The binder covers a patch of the target where one helix runs beside a strand and the loop leading into it, with the start of the chain close by. The patch is mostly greasy, but it is edged by hydroxyl groups, a histidine and two lysines, so it offers places for oily side chains, hydrogen bonds and negative charge. The target is an ADF-H domain-containing protein from Chytridiomycetes, a member of a family best known for binding actin. Everything described here, structures and outcomes alike, is a prediction model's opinion of the interface; nothing was measured at the bench.

The target chain: MIYMLKHSRKAKSNAALILKIDIQSLTVIKDQFFDDAALADIAEELPDSTPRFLVVSYEMKHRDGRISYPLVGIYYNPTGSSTNNRMLYASTSSHLFQKADITGKVFDVTDPEELTDEWMIQKLEASLTRP

The starting binder, a 70-residue minibinder: SEEMELLSRMIARFEELAKSASPKLRPIAERDLEELYKIRASGSITAYDLAQLYAALFEVLFEMEEEANQ

Predicted structure:
Amino acid sequence: MIYMLKHSRKAKSNAALILKIDIQSLTVIKDQFFDDAALADIAEELPDSTPRFLVVSYEMKHRDGRISYPLVGIYYNPTGSSTNNRMLYASTSSHLFQKADITGKVFDVTDPEELTDEWMIQKLEASLTRP
Amino acid sequence: SEEMELLSRMIARFEELAKSASPKLRPIAERDLEELYKIRASGSITAYDLAQLYAALFEVLFEMEEEANQ
């Protein structure tokens, strides 16, 4: 797990690590890894009724031509999730993203269709202008 | 109940961890296991309390994996 988190942190493209809690082993494990993928492609892999954690290295192109690669945590919590799953993932979310050193850029998503470039840019710009 | 079933799985996992844990982590796993036994003996646990216990398990598992990678 830590190895996967460190690799996602160092990515220089649109990369994403999707993580899940494996109920049999009671550990957080890799569900899927994307290298150089659009947010829409990542969103297509999110299940309808089970939460996930996402660590996304987002290629952000700024107006001045500068390119940066902010690391973003996403807590995906679809409305169809069971109470137990929502509670397990919610309690683990802060611990997981703290271990990945993502404490200022963690966003909630309840619908895969929310995961768009426009949404991401808006969230990232808002996080940069708030104290 | 579903919560008591998950608690039983957590106990089994901590029992396994205590056997294989490093000398640094074994006392932590054994202490947590003692608390889990007390909770099981009480006969009930809320979904919220179970989730908080799982977050504690996640911390121990994370530390064990971190040690293995150093």

On the target, the helix contributes Asn84, Met87, Leu88, Ser91, Thr92, His95, Leu96 and Lys99, the strand contributes Leu26, Thr27 and Val28, and the loop before it runs from Ile23 to Ser25. Met1, Ile2 and Lys6 complete the patch. The binder met this surface mainly with its third helix. Its Phe58 sat among the target's Met1, Val28, Thr92, His95 and Leu96, while its Glu59 and Glu63 paired with the target's Lys99. The binder's first helix added Met10 against the target's Leu26 and Glu2 hydrogen-bonded to the target's Asn84. Each trial below was made on the best design so far, called the template.

Trial 1 made the replacement Tyr54Asn in the binder's third helix. It was far inferior by the score, and the starting design remained the template. Tyr54 had lain against the target's Ile21, Leu26, Leu88 and Thr92 and hydrogen-bonded to the backbone of Leu26. With asparagine, the model could not settle on a placement for the binder. The likely cause is that a small polar side chain could not replace the ring's broad greasy contact in this template.

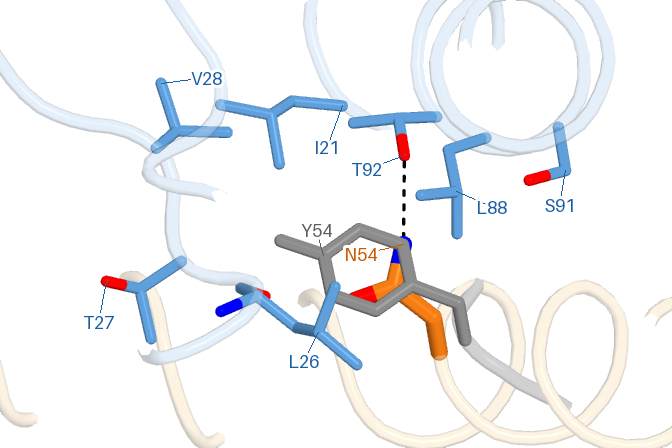
Tyr54Asn in close-up, with the old side chain in gray, the new one in orange and the target's residues, including Leu26, Leu88 and Thr92, in blue. These views use one predicted model apiece and draw its polar contacts as dashes; the discussion ignores those that don't recur across predictions.

Trial 2 tested Leu61Phe, also on the third helix. Predicted binding was sharply reduced, and the template stayed as it was. Leu61 had touched the target's Thr27; with phenylalanine, no trustworthy arrangement of the two chains emerged. The larger ring may simply have been too bulky for this spot.

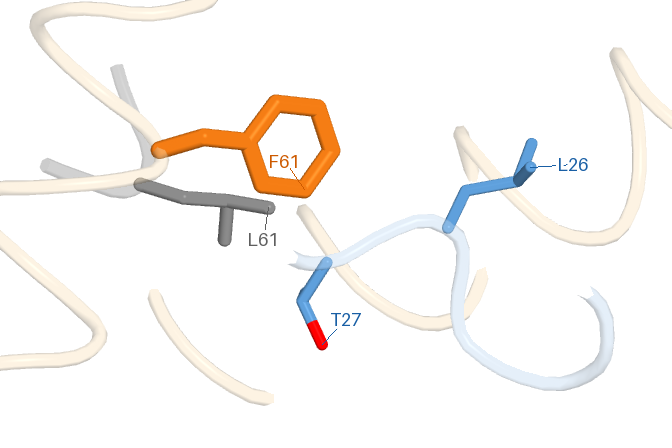
Leu61Phe in close-up, with the target's Leu26 and Thr27.

Trial 3 returned to the same binder position with Leu61Ile. This replacement, too, was expected to hurt badly, and it was not kept. The contact with the target's Thr27 was again lost along with any confident placement. Leucine and isoleucine are alike in size and greasiness, so the contacts do not explain so large a drop.

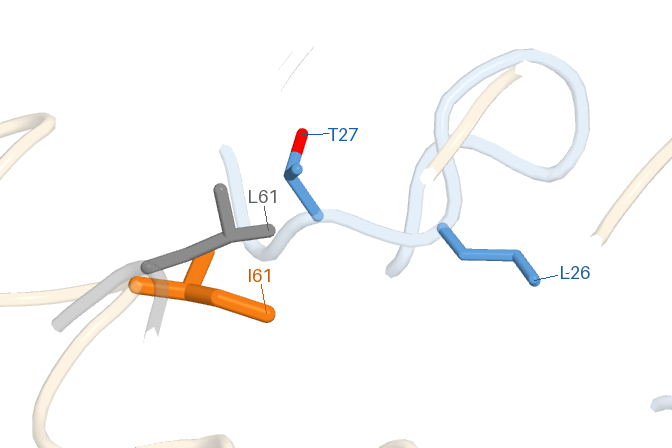
Leu61Ile in close-up, with the target's Leu26 and Thr27.

Trial 4 made Asn69Asp, near the end of the binder's third helix. By the score it was far inferior, and the template was unchanged. Asn69 had made only a faint contact with the target's Ile2, yet the model lost its certainty about where the binder sits. The replacement adds a negative charge at nearly constant size, but a contact this slight does not account for the result.

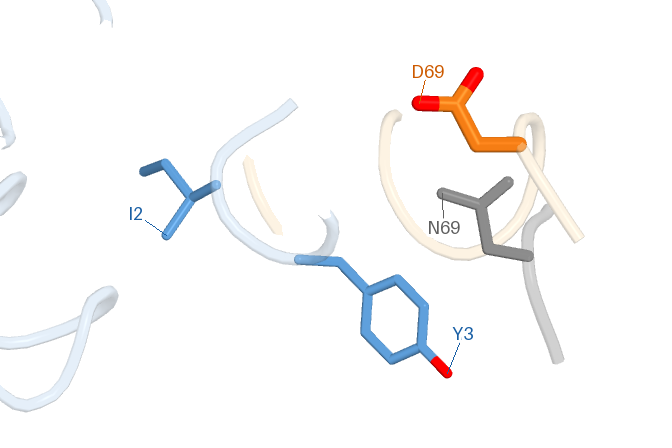
Asn69Asp in close-up, with the target's Ile2 and Tyr3.

Trial 5 put a large ring in place of a methyl group on the binder's third helix, Ala51Tyr. The modelled interaction became much weaker, so the template was retained. Ala51 had nestled against the target's Met87 and Leu88, and its own backbone had hydrogen-bonded to the target's Ser91. None of this could be placed reliably with tyrosine, probably because the bulky side chain did not fit where alanine had.

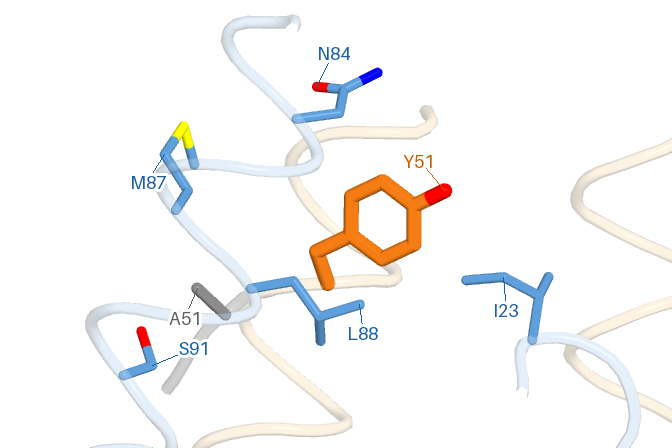
Ala51Tyr in close-up, with target residues including Met87, Leu88 and Ser91.

Trial 6 moved to the binder's first helix with Arg13Ser. Predicted binding fell sharply, and the replacement was dropped. Arg13 had only grazed the target's Ser25, Leu26 and Thr27, but with serine the predicted complex was no longer dependable. Serine is short and uncharged, so it probably could not reach the loop as arginine can, though such light contacts leave the size of the loss largely unexplained.

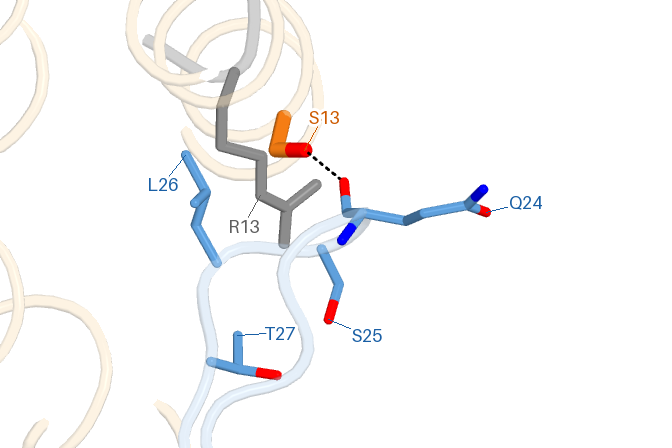
Arg13Ser in close-up, with the target's Gln24, Ser25, Leu26 and Thr27.

Trial 7 made Leu61Gln on the binder's third helix. It was superior by the score and became the new template. Where Leu61 had rested against the target's Thr27, Gln61 hydrogen-bonded to the backbone of the target's Leu26. The probable advantage is polarity: glutamine can form such a bond, whereas leucine, isoleucine and phenylalanine cannot.

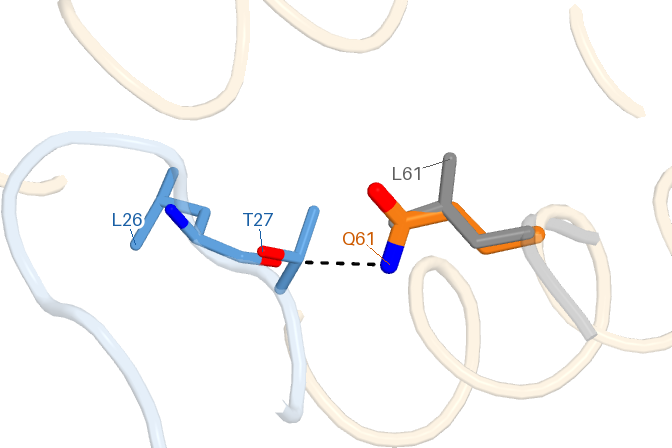
Leu61Gln in close-up, with the target's Leu26 and Thr27.

Trial 8 changed the neighboring binder residue, Phe62Leu. The modelled interaction was weaker, and the template kept Phe62. In that template, Phe62 touched the target's Met1, Ile2 and Lys99; Leu62 kept the first two and lost the lysine. Nearby, the binder's Glu59 gave up its hydrogen bond to the target's His95 and its salt bridge with Lys99, while the binder's Glu66 gained a salt bridge with that same lysine. Loss of the aromatic ring may be what told here.

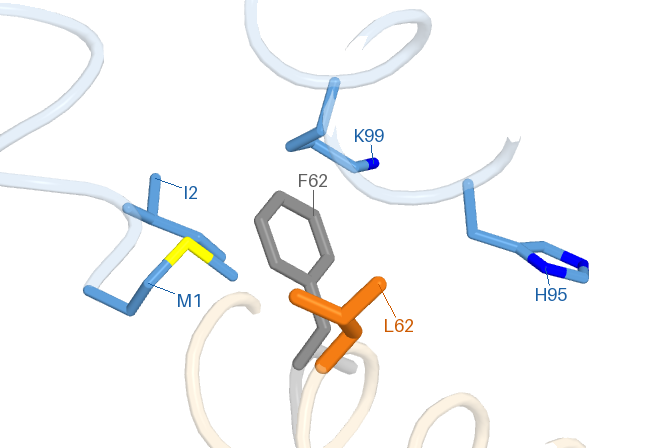
Phe62Leu in close-up, with the target's Met1, Ile2, His95 and Lys99.

Trial 9 made Phe58Met, at the middle of the third helix's contact with the target. Predicted binding was severely reduced, and the template stood. Phe58 had been surrounded by the target's Met1, Val28, Thr92, His95 and Leu96, and methionine left the model without a convincing complex. Methionine is greasy but not aromatic, so it was perhaps a poor substitute for a ring in such a crowded contact.

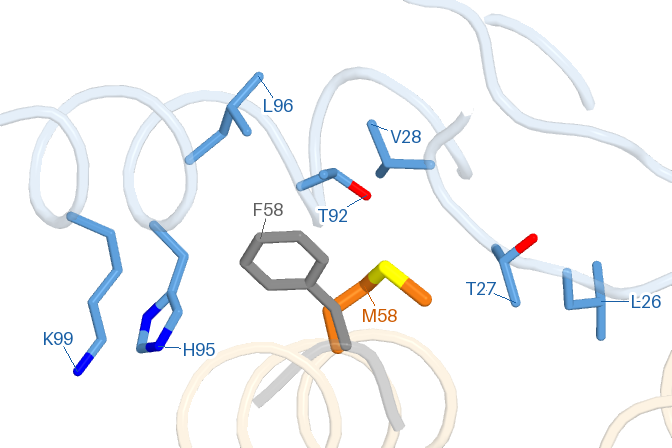
Phe58Met in close-up, with target residues including Val28, Thr92, His95 and Leu96.

Trial 10 made Arg9Asn on the binder's first helix. This was inferior by the score and was not carried forward. Arg9 had only brushed the target's Ile23, Gln24 and Leu26, whereas Asn9 made a firmer contact with Leu26. The binder's Glu2 also gained a hydrogen bond and closer contact with the target's Asn84. These changes look favorable if anything, so the contacts do not explain the loss.

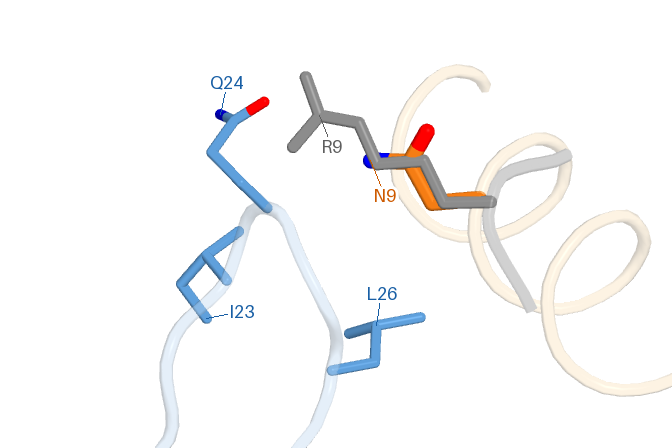
Arg9Asn in close-up, with the target's Ile23, Gln24 and Leu26.

Trial 11 made Ala55Leu on the binder's third helix. It was expected to hurt, and the template kept its alanine. Ala55 had sat against the target's Ser91; Leu55 touched His95 instead. The binder's Phe58 gained contact with the target's Lys99 but lost Met1, and Gln61 gained a hydrogen bond to Thr27. Meanwhile, the binder's Glu3 lost its hydrogen bond to the target's Asn84, and Glu59 lost its packing against His95. The larger side chain may have crowded its neighbors.

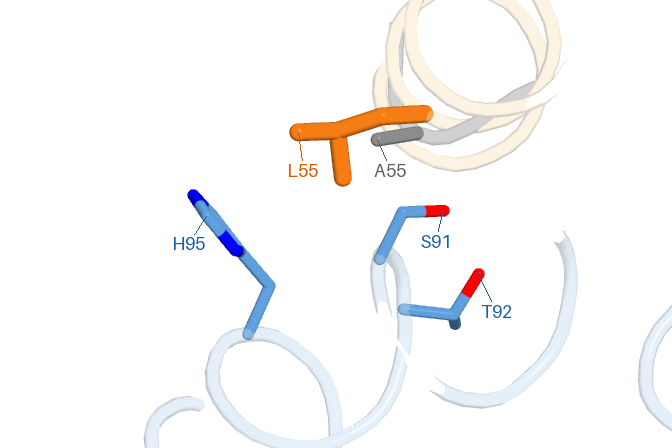
Ala55Leu in close-up, with the target's Ser91, Thr92 and His95.

Trial 12 made Phe62Arg on the binder's third helix. Predicted binding was greatly reduced, and Phe62 stayed in the template. Its contacts with the target's Met1, Ile2 and Lys99 gave way to a complex the model could not place with assurance. Arginine brings a positive charge close to a lysine, and repulsion between the two is a plausible reason.

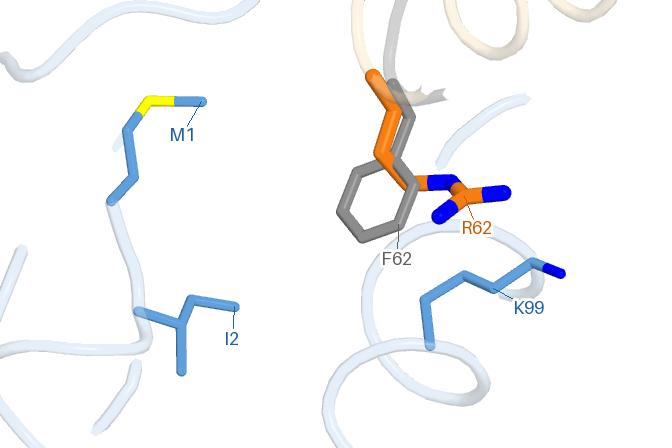
Phe62Arg in close-up, with the target's Met1, Ile2 and Lys99.

Trial 13 made Phe62Ile at the same binder position. By the score it was inferior, and the template did not change. Ile62 still reached the target's Met1 and Lys99 but lost Ile2. Elsewhere, the binder's Glu2 gained a hydrogen bond to the target's Asn84, and Glu66 a salt bridge with Lys99. Those gains did not make up the difference, perhaps because isoleucine, like leucine, has no aromatic ring.

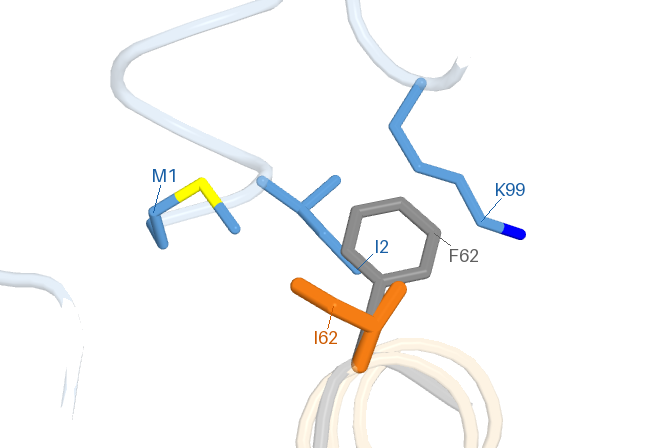
Phe62Ile in close-up, with the target's Met1, Ile2 and Lys99.

Trial 14 made Phe62Tyr, again on the third helix. Predicted binding was improved, and this design became the template, now carrying Gln61 and Tyr62. Tyr62 kept the contacts with the target's Ile2 and Lys99 but released Met1. The binder's Glu2 gained a hydrogen bond to the target's Asn84, and its Leu6 and Ala51 both came against Leu88. Tyrosine keeps the ring and adds a polar hydroxyl, which may suit a site beside a lysine, although the hydroxyl showed no hydrogen bond of its own.

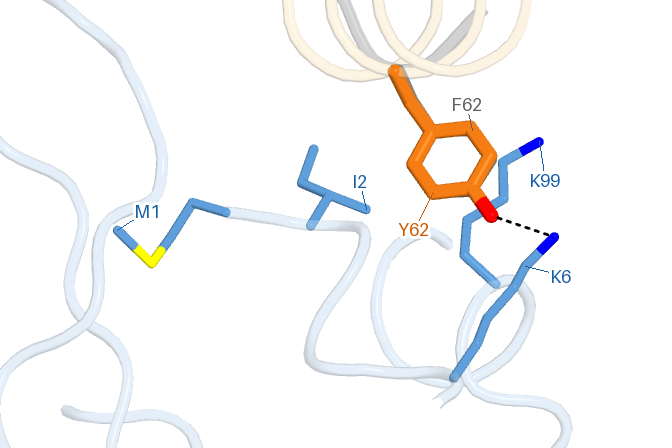
Phe62Tyr in close-up, with the target's Met1, Ile2, Lys6 and Lys99.

Trial 15 made Tyr54Asn once more, now on the template with Gln61 and Tyr62. This time it was superior by the score and was carried forward. Asn54 gave up the tyrosine's contacts with the target's Ile21 and Leu26, but it hydrogen-bonded to the backbone of Leu88 and to Ser91 and Thr92. The binder's Leu6 moved against the target's Leu26, and Arg13 hydrogen-bonded to Thr27 and the backbone of Ser25. In exchange, Glu2 lost its bond to Asn84, Tyr48 lost Met87 and Ala51 lost Leu88. Asparagine's polarity probably suits the hydroxyls here, but apparently only in the changed surroundings; whether Gln61, Tyr62 or both made the difference was not separated.

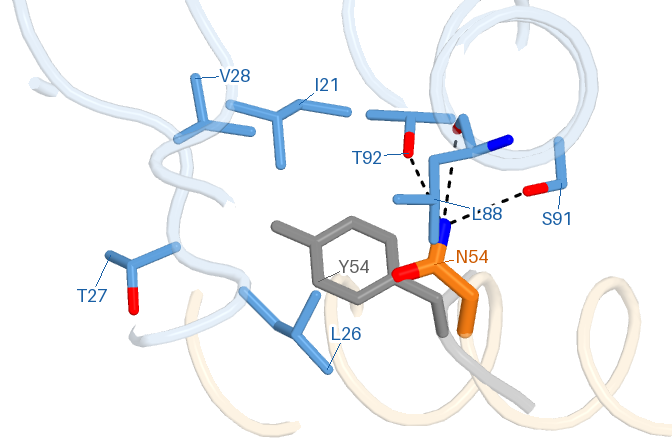
Tyr54Asn in close-up on the later template, with target residues including Leu26, Leu88, Ser91 and Thr92.

Trial 16 made Arg13Lys on the binder's first helix. The score was essentially unchanged, and the template kept arginine. Lys13 preserved the hydrogen bonds to the target's Thr27 and the backbone of Ser25 and added contact with Ser25, while the binder's Glu66 lost its salt bridge with Lys6. Both side chains are long and positively charged, which probably explains why they were nearly interchangeable.

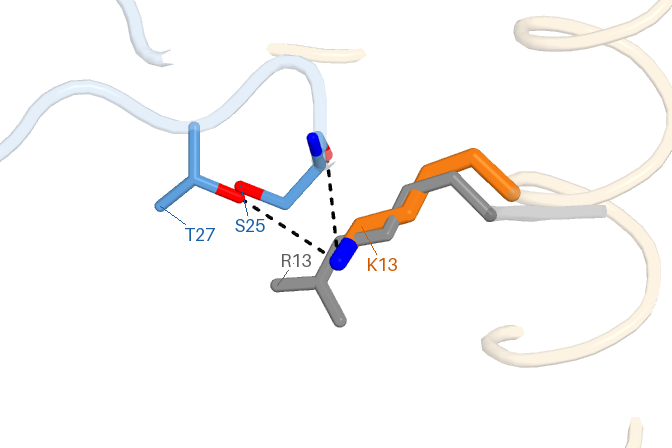
Arg13Lys in close-up, with the target's Ser25 and Thr27.

The best design overall was therefore the one from trial 15, the starting binder with Tyr54Asn/Leu61Gln/Phe62Tyr. It was far superior to the start by the score, and its modelled interface was confident.

The best binder: SEEMELLSRMIARFEELAKSASPKLRPIAERDLEELYKIRASGSITAYDLAQLNAALFEVQYEMEEEANQ

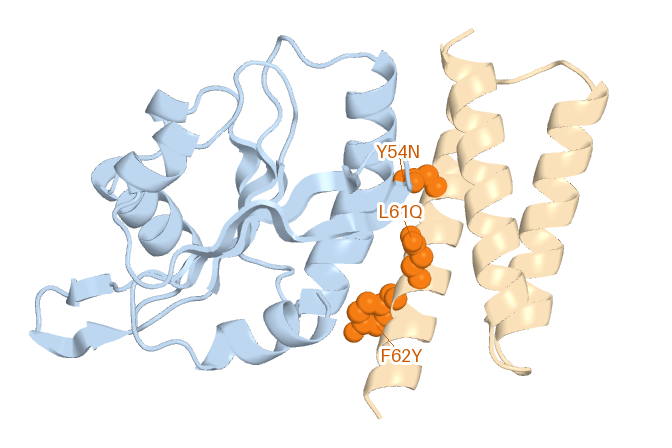
The whole final complex, with the target in pale blue, the binder in pale orange and the side chains that differ from the start as orange spheres.

What this target wants, as far as the predictions go, is a third helix that mixes aromatic, small and polar side chains. They favor phenylalanine at binder position 58, among the target's Val28, Thr92, His95 and Leu96; methionine was the only alternative tried. Position 62, beside Ile2 and Lys99, favors an aromatic ring, tyrosine over phenylalanine, and the predictions advise against leucine, isoleucine and especially arginine. Position 61 favors glutamine, which can hydrogen-bond to the strand at Leu26 and Thr27; leucine was workable, but phenylalanine and isoleucine were not.

Positions 51 and 55 appear to want small side chains against the target's helix, since tyrosine at the first and leucine at the second both scored worse than alanine. Asparagine at 54 is favored only alongside Gln61 and Tyr62; in the original setting, tyrosine was much the better choice. On the first helix, position 13 favors a long, positive side chain near Ser25 and Thr27, with serine best avoided. Arginine at 9 and asparagine at 69 were also preferred to the single alternative tried at each, for reasons the contacts do not reveal. Finally, the binder's Glu59, Glu65 and Glu66 met the target's Lys99, the backbone of Met1 and Ile2, and Lys6 in the best model. Negative charge seems well matched there, though no trial replaced those residues to test it.